Q: How can a small helical protein grip a surface where a tryptophan and a proline sit among charged side chains? It has to cover the rings while accommodating their polar neighbours. The target is Glutaredoxin-8 from Saccharomycodaceae, and its partner is a 79-residue minibinder.

Target: MSSKLDIARDLVSKNKFFQLTAAWCPDCVYTYRIYDKFGIKSKFAFFDVADLDRRSREYQEYRDAFTKVAGGVTNLPTVFVNGKFWATEAEFLKWEKNGTLEQEFKKVGLL

Starting binder: QNRFLDMLEAYAEESSPRMRRRIRLIRRLARRAGVRDDARSIRRFAREFVRRYRREFPGEFGEYEIEALYRMILAYLEQ

Modelled complex:
């Protein structure tokens, strides 16, 4: 637990744009389409939990660790900017519906 | 004891509420179709889902969702 928490904190803090993600996750695929549209996917570091055996203790330890770093958020994707929880798919859906995706990306330096 | 159906439920439990409903619908359809836990059966189901269920459930499966859910089904095969 504590060593996975230390890893999660380090990954989130050392990468300006970081996403906890899963290849099987439809909400994560949604964000990939957005990132591709704006040409920003390469700016992200990704931790893909699909690389882990989902039934393993290691999987649950990483999920718990990133949830702690996110202040309790369990959604995938969990997106961090400048070492802090920033967004899940819910924010991206709202911004897309309101036409403000570009503005929000500019605010944090993705654009 | 169909491991594919069990994994679909596990994916649903970790998805957003809106995707959870859709994944559970896919699981129900796969069970009713008799999908077996093997690559040939699952690939056939994935193709049929894209072709048939989109028409059967307009409004439930938009183009983005069909693609994302299709990839989810195939991700099971890559374990």
């Amino acid at each position: 637990m504590s060593s996975k928490l230390d890893i999660a904190r380090d990954l989130v803090s050392k990468n300006k744009f970081f996403q906890l993600t899963a290849a099987w996750c439809p909400d994560c695929v949604y964000t990939y389409r957005i990132y591709d549209k704006f040409g920003i996917k390469s700016k992200f570091a990704f931790f893909d939990v699909a690389d882990l055996d989902r039934r393993s203790r290691e999987y649950q330890e990483y999920r718990d660790a990133f949830t702690k770093v996110a202040g309790g958020v369990t959604n995938l994707p969990t997106v961090f900017v400048n070492g802090k929880f920033w967004a899940t798919e819910a924010e991206f859906l709202k911004w897309e519906k309101n036409g403000t995706l570009e503005q929000e990306f500019k605010k944090v330096g993705l654009l | 004891q169909n491991r594919f159906l069990d994994m679909l439920e596990a994916y649903a439990e970790e998805s957003s509420p809106r995707m959870r409903r859709r994944i559970r619908l896919i699981r129900r359809l796969a069970r009713r179709a008799g999908v077996r836990d093997d690559a040939r059966s699952i690939r056939r189901f994935a193709r049929e889902f894209v072709r048939r269920y989109r028409r059967e459930f307009p409004g439930e499966f938009g183009e983005y969702e069909i693609e994302a859910l299709y990839r989810m089904i195939l991700a099971y095969l890559e374990q």

A: Every structure and outcome here is computed, and none is measured. In the starting model, binder Y11, E14 and M72 lie against target W24, while binder M19, I23, A68, L69 and M72 cover target P26. Binder E14 also forms salt bridges with target R54 and R63. Each step mutates the parent, meaning the best binder so far.

Q: What does M7→T do in helix 1?

A: Predicted affinity increases, and this becomes the parent. Methionine only grazes target R54, and threonine has no steady target contact, so the contacts do not explain the gain.

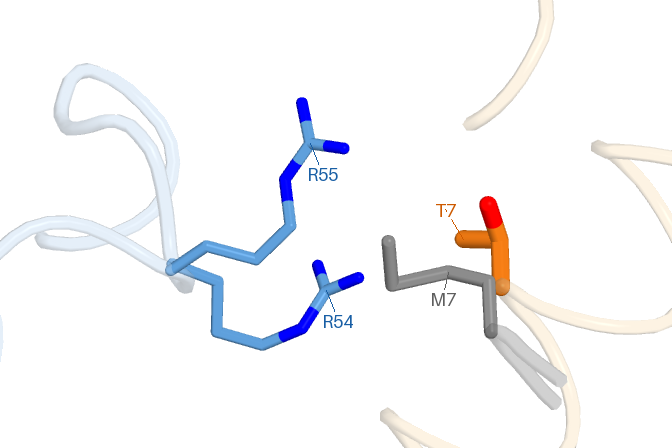
M7→T near target R54 and R55, with the old side chain gray, the new one orange and target residues blue. Throughout, dashed lines are the polar contacts of just the one model drawn; some don't hold up in repeat predictions, and the text doesn't count them.

Q: And A75→S, in helix 4?

A: It scores about level with the parent, so alanine stays. Both small side chains rest against target W24, and the hydroxyl brings no evident benefit.

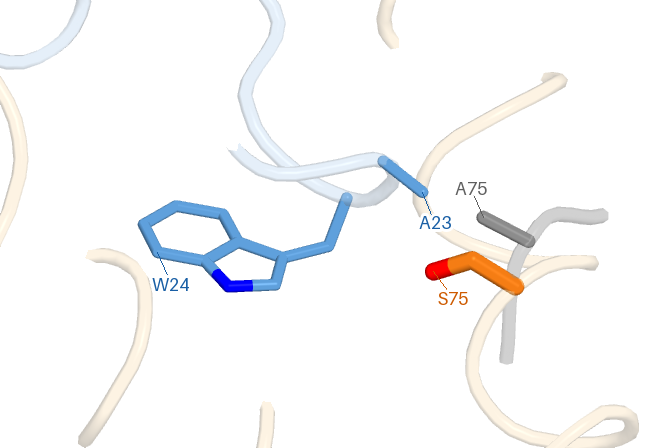
A75→S beside target A23 and W24.

Q: What about A68→K in the same helix?

A: It is predicted to bind far worse and is dropped. Alanine sits against target P26 and V29, whereas the lysine variant cannot be placed reliably. A long, charged side chain probably suits this nonpolar patch poorly.

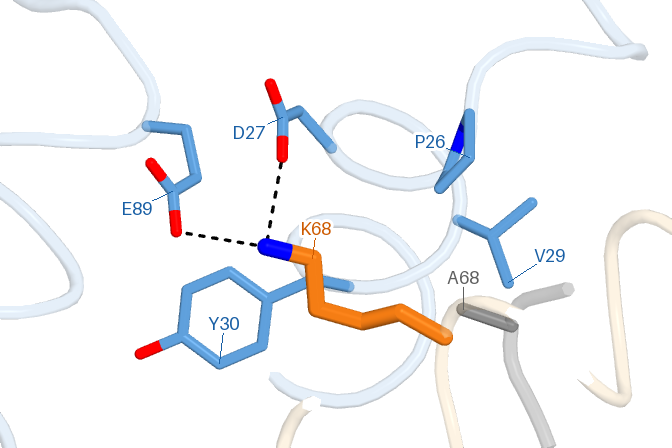
A68→K with target P26, D27, V29, Y30 and E89.

Q: How does E14→I fare in helix 1?

A: It scores far below the parent, which stays. Glutamate touches target W24 and Y59, hydrogen-bonds to Y59 and pairs with R63. Isoleucine cannot supply those polar interactions, which may be why no dependable complex emerges.

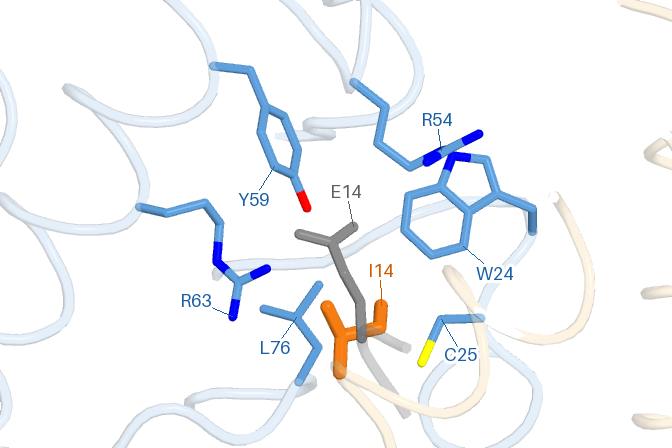
E14→I among target W24, R54, Y59 and R63.

Q: What follows from S15→Q, in the loop after that helix?

A: The result is a far poorer predicted binder, so serine remains. Serine only brushes target W24, yet with glutamine the binding arrangement becomes uncertain. That light contact explains little, though the loop may need a small residue here.

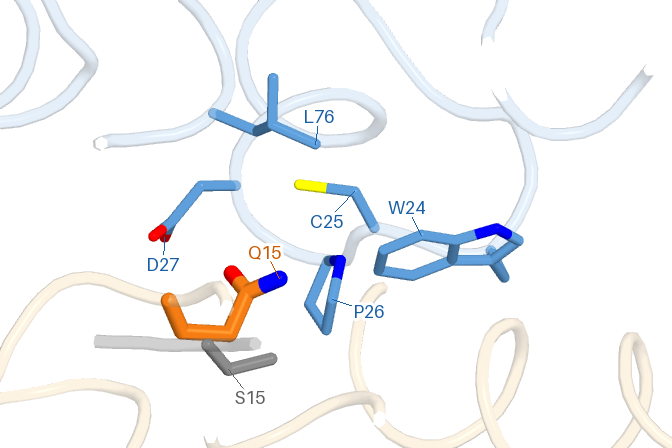
S15→Q near target W24, C25, P26 and D27.

Q: And M19→Y, in helix 2?

A: The modelled interface improves, and the mutation is carried forward. In the parent, methionine lies on target P26, while tyrosine spans P26 and D27. Binder R18 gains contact with target L93, although binder L69 and M72 lose target P26, and binder E14 stops packing against target Y59. Aromatic rings often sit well against proline, which may outweigh those losses.

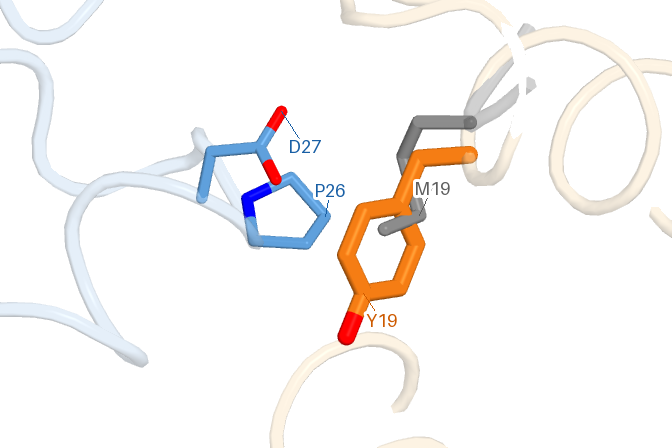
M19→Y beside target P26 and D27.

Q: What happens with E14→Y?

A: Predicted affinity decreases sharply, and glutamate is retained. In this parent it touches target W24, bridges to R54 and R63, and hydrogen-bonds to Y59. Tyrosine leaves the binder without a trustworthy placement, perhaps because a bulky neutral ring cannot fit that polar network.

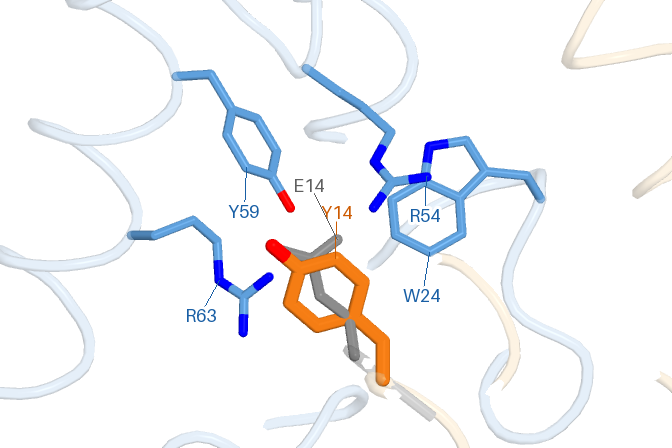
E14→Y with target W24, R54, Y59 and R63.

Q: What about A10→F, one helical turn earlier?

A: This step scores above the parent and replaces it. Alanine hardly reaches target R54, but phenylalanine meets W24, R54 and Y59, plausibly filling unused space. Binder T7 now touches and hydrogen-bonds to target R54. Binder E14 regains its packing against target Y59 but loses its salt bridge to R54.

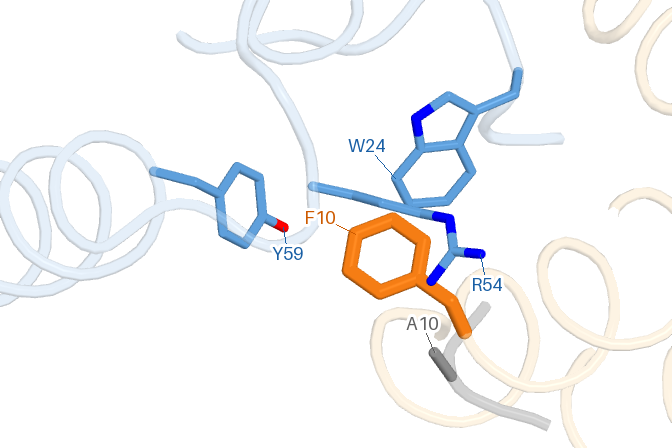
A10→F among target W24, R54 and Y59.

Q: How does E14→Q compare?

A: Predicted affinity is essentially unchanged, and the parent stands. Glutamine keeps the contact with target W24 and the hydrogen bond to Y59, though it no longer packs against Y59. A hydrogen bond to target R63 replaces the salt bridge. Alongside the isoleucine and tyrosine results, this suggests that shape and hydrogen bonding matter more here than charge.

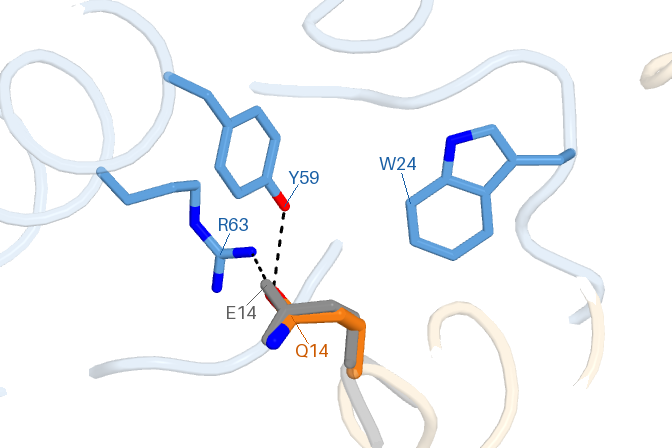
E14→Q beside target W24, Y59 and R63.

Q: And A68→F, back in helix 4?

A: It is predicted to bind about as well as the parent and is not adopted. Phenylalanine keeps alanine's contacts with target P26 and V29 and extends to Y30 and R33, while binder E67 gains a salt bridge to target R33. The contacts alone do not explain why this wider coverage brings no gain.

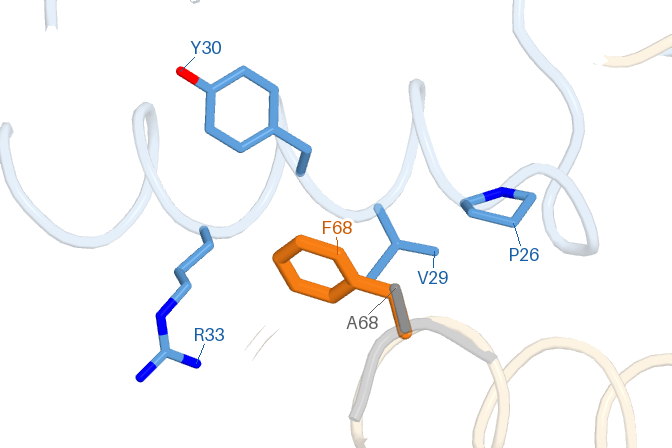
A68→F with target P26, V29, Y30 and R33.

Q: What does Y19→F do?

A: The two versions score about the same, so tyrosine stays. Either ring covers target P26 and D27, suggesting that the ring supplies the benefit and the hydroxyl is dispensable.

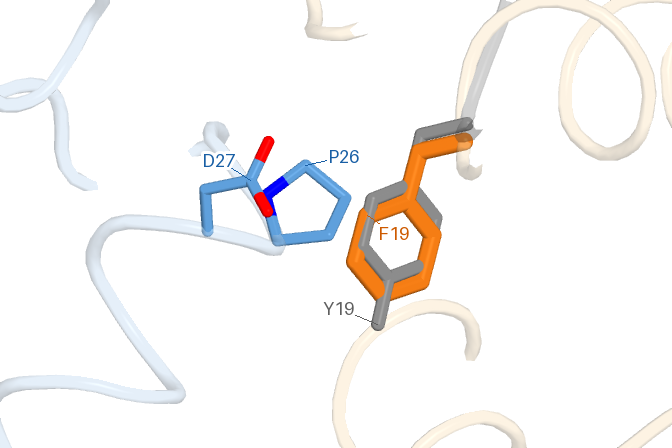
Y19→F next to target P26 and D27.

Q: What about Y11→L, in helix 1?

A: This variant is predicted to bind far worse and is set aside. Tyrosine rests against target W24, and with leucine no convincing bound arrangement appears. Leucine is hydrophobic too, so the tryptophan may need the broad, flat face or longer reach of an aromatic partner.

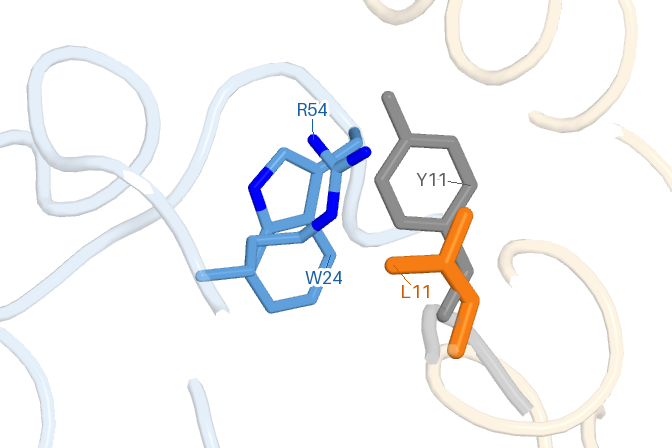
Y11→L near target W24 and R54.

Q: How does T7→W turn out?

A: It scores far below the parent, and threonine is kept. By now threonine touches and hydrogen-bonds to target R54, whereas the tryptophan variant has no reliable placement. Since threonine also outperforms methionine, this position may prefer a compact side chain.

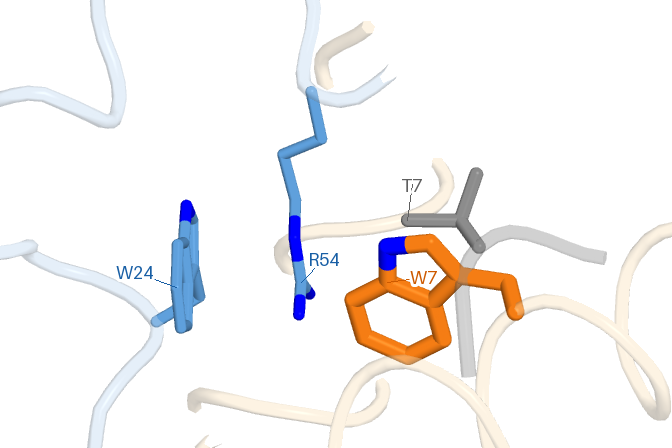
T7→W beside target W24 and R54.

Q: And A68→I?

A: The modelled interface deteriorates, so the parent is unchanged. Isoleucine touches target P26 and V29 just as alanine does. Size alone is an unlikely cause, because phenylalanine is tolerated. Branching next to the backbone may instead fit this helical position poorly.

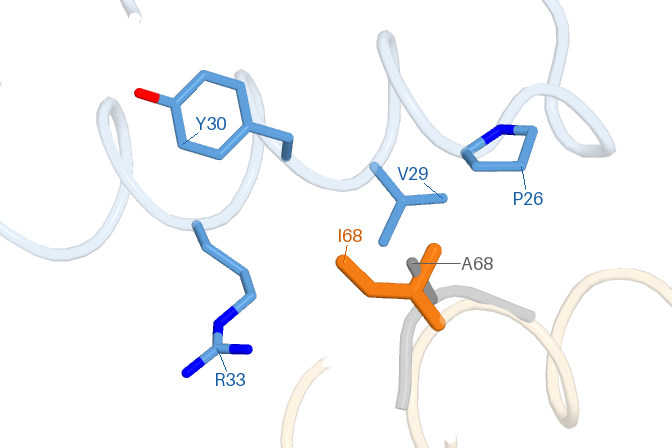
A68→I among target P26, V29, Y30 and R33.

Q: What comes of F10→Y?

A: It gives a better predicted binder, which becomes the parent. The ring still meets target W24, R54 and Y59, and now hydrogen-bonds to Y59. Binder S16 gains a backbone hydrogen bond to target D27. Meanwhile, binder E14 loses its packing and hydrogen bond with target Y59, and binder T7 stops packing against target R54. The advantage may come from combining ring packing and a polar bond in one side chain.

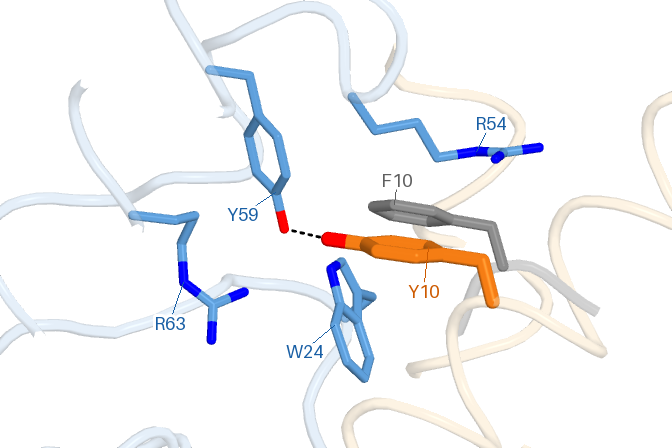
F10→Y with target W24, R54, Y59 and R63.

Q: What about S16→T, in the loop?

A: Predicted affinity decreases, and serine stays. Serine hydrogen-bonds to target D27 through both side chain and backbone, while threonine lacks the backbone bond. Its extra methyl group may shift the loop out of position.

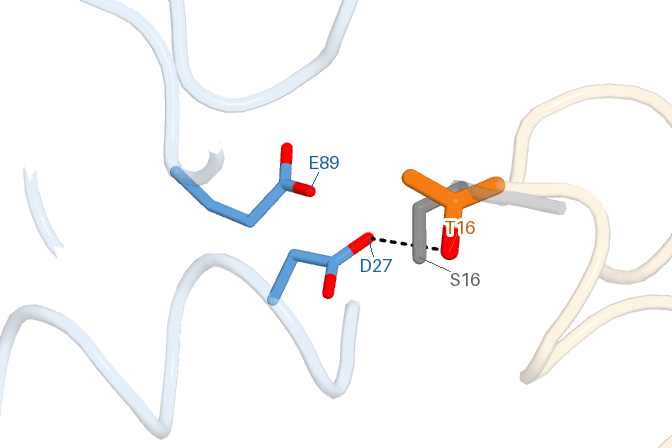
S16→T near target D27 and E89.

Q: Which design comes out best overall?

A: The one carrying M7→T + A10→Y + M19→Y. It scores far above the start, and its interface is predicted with confidence.

Final binder: QNRFLDTLEYYAEESSPRYRRRIRLIRRLARRAGVRDDARSIRRFAREFVRRYRREFPGEFGEYEIEALYRMILAYLEQ

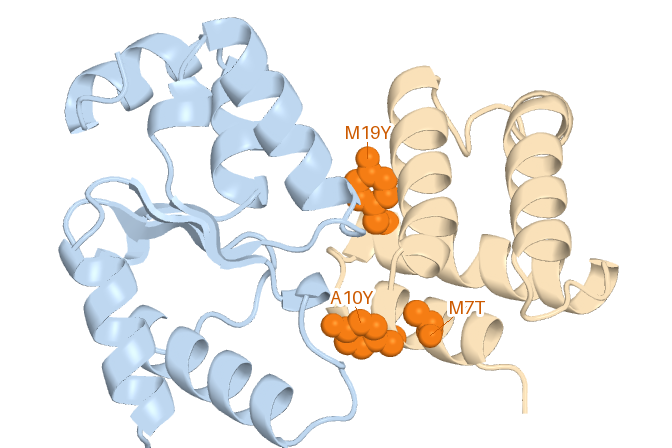
The whole final complex, with the target pale blue, the binder pale orange and side chains that differ from the start as orange spheres.

Q: So what does this target want from a binder?

A: The predictions favor aromatic rings around target W24 and P26. On the binder, that means tyrosine at 10, where it also bonds to target Y59, tyrosine at 11, and tyrosine or phenylalanine at 19. Binder M72 and A75 add to the cover over target W24, and alanine at 68 suffices against target P26 and V29.

Around that core, they favor well-fitted polar groups: binder threonine at 7 for target R54, glutamate or glutamine at 14 for target R63, and serine at 16 for target D27. The binder substitutions they disfavor are tryptophan at 7, leucine at 11, isoleucine or tyrosine at 14, glutamine at 15, threonine at 16, and lysine or isoleucine at 68.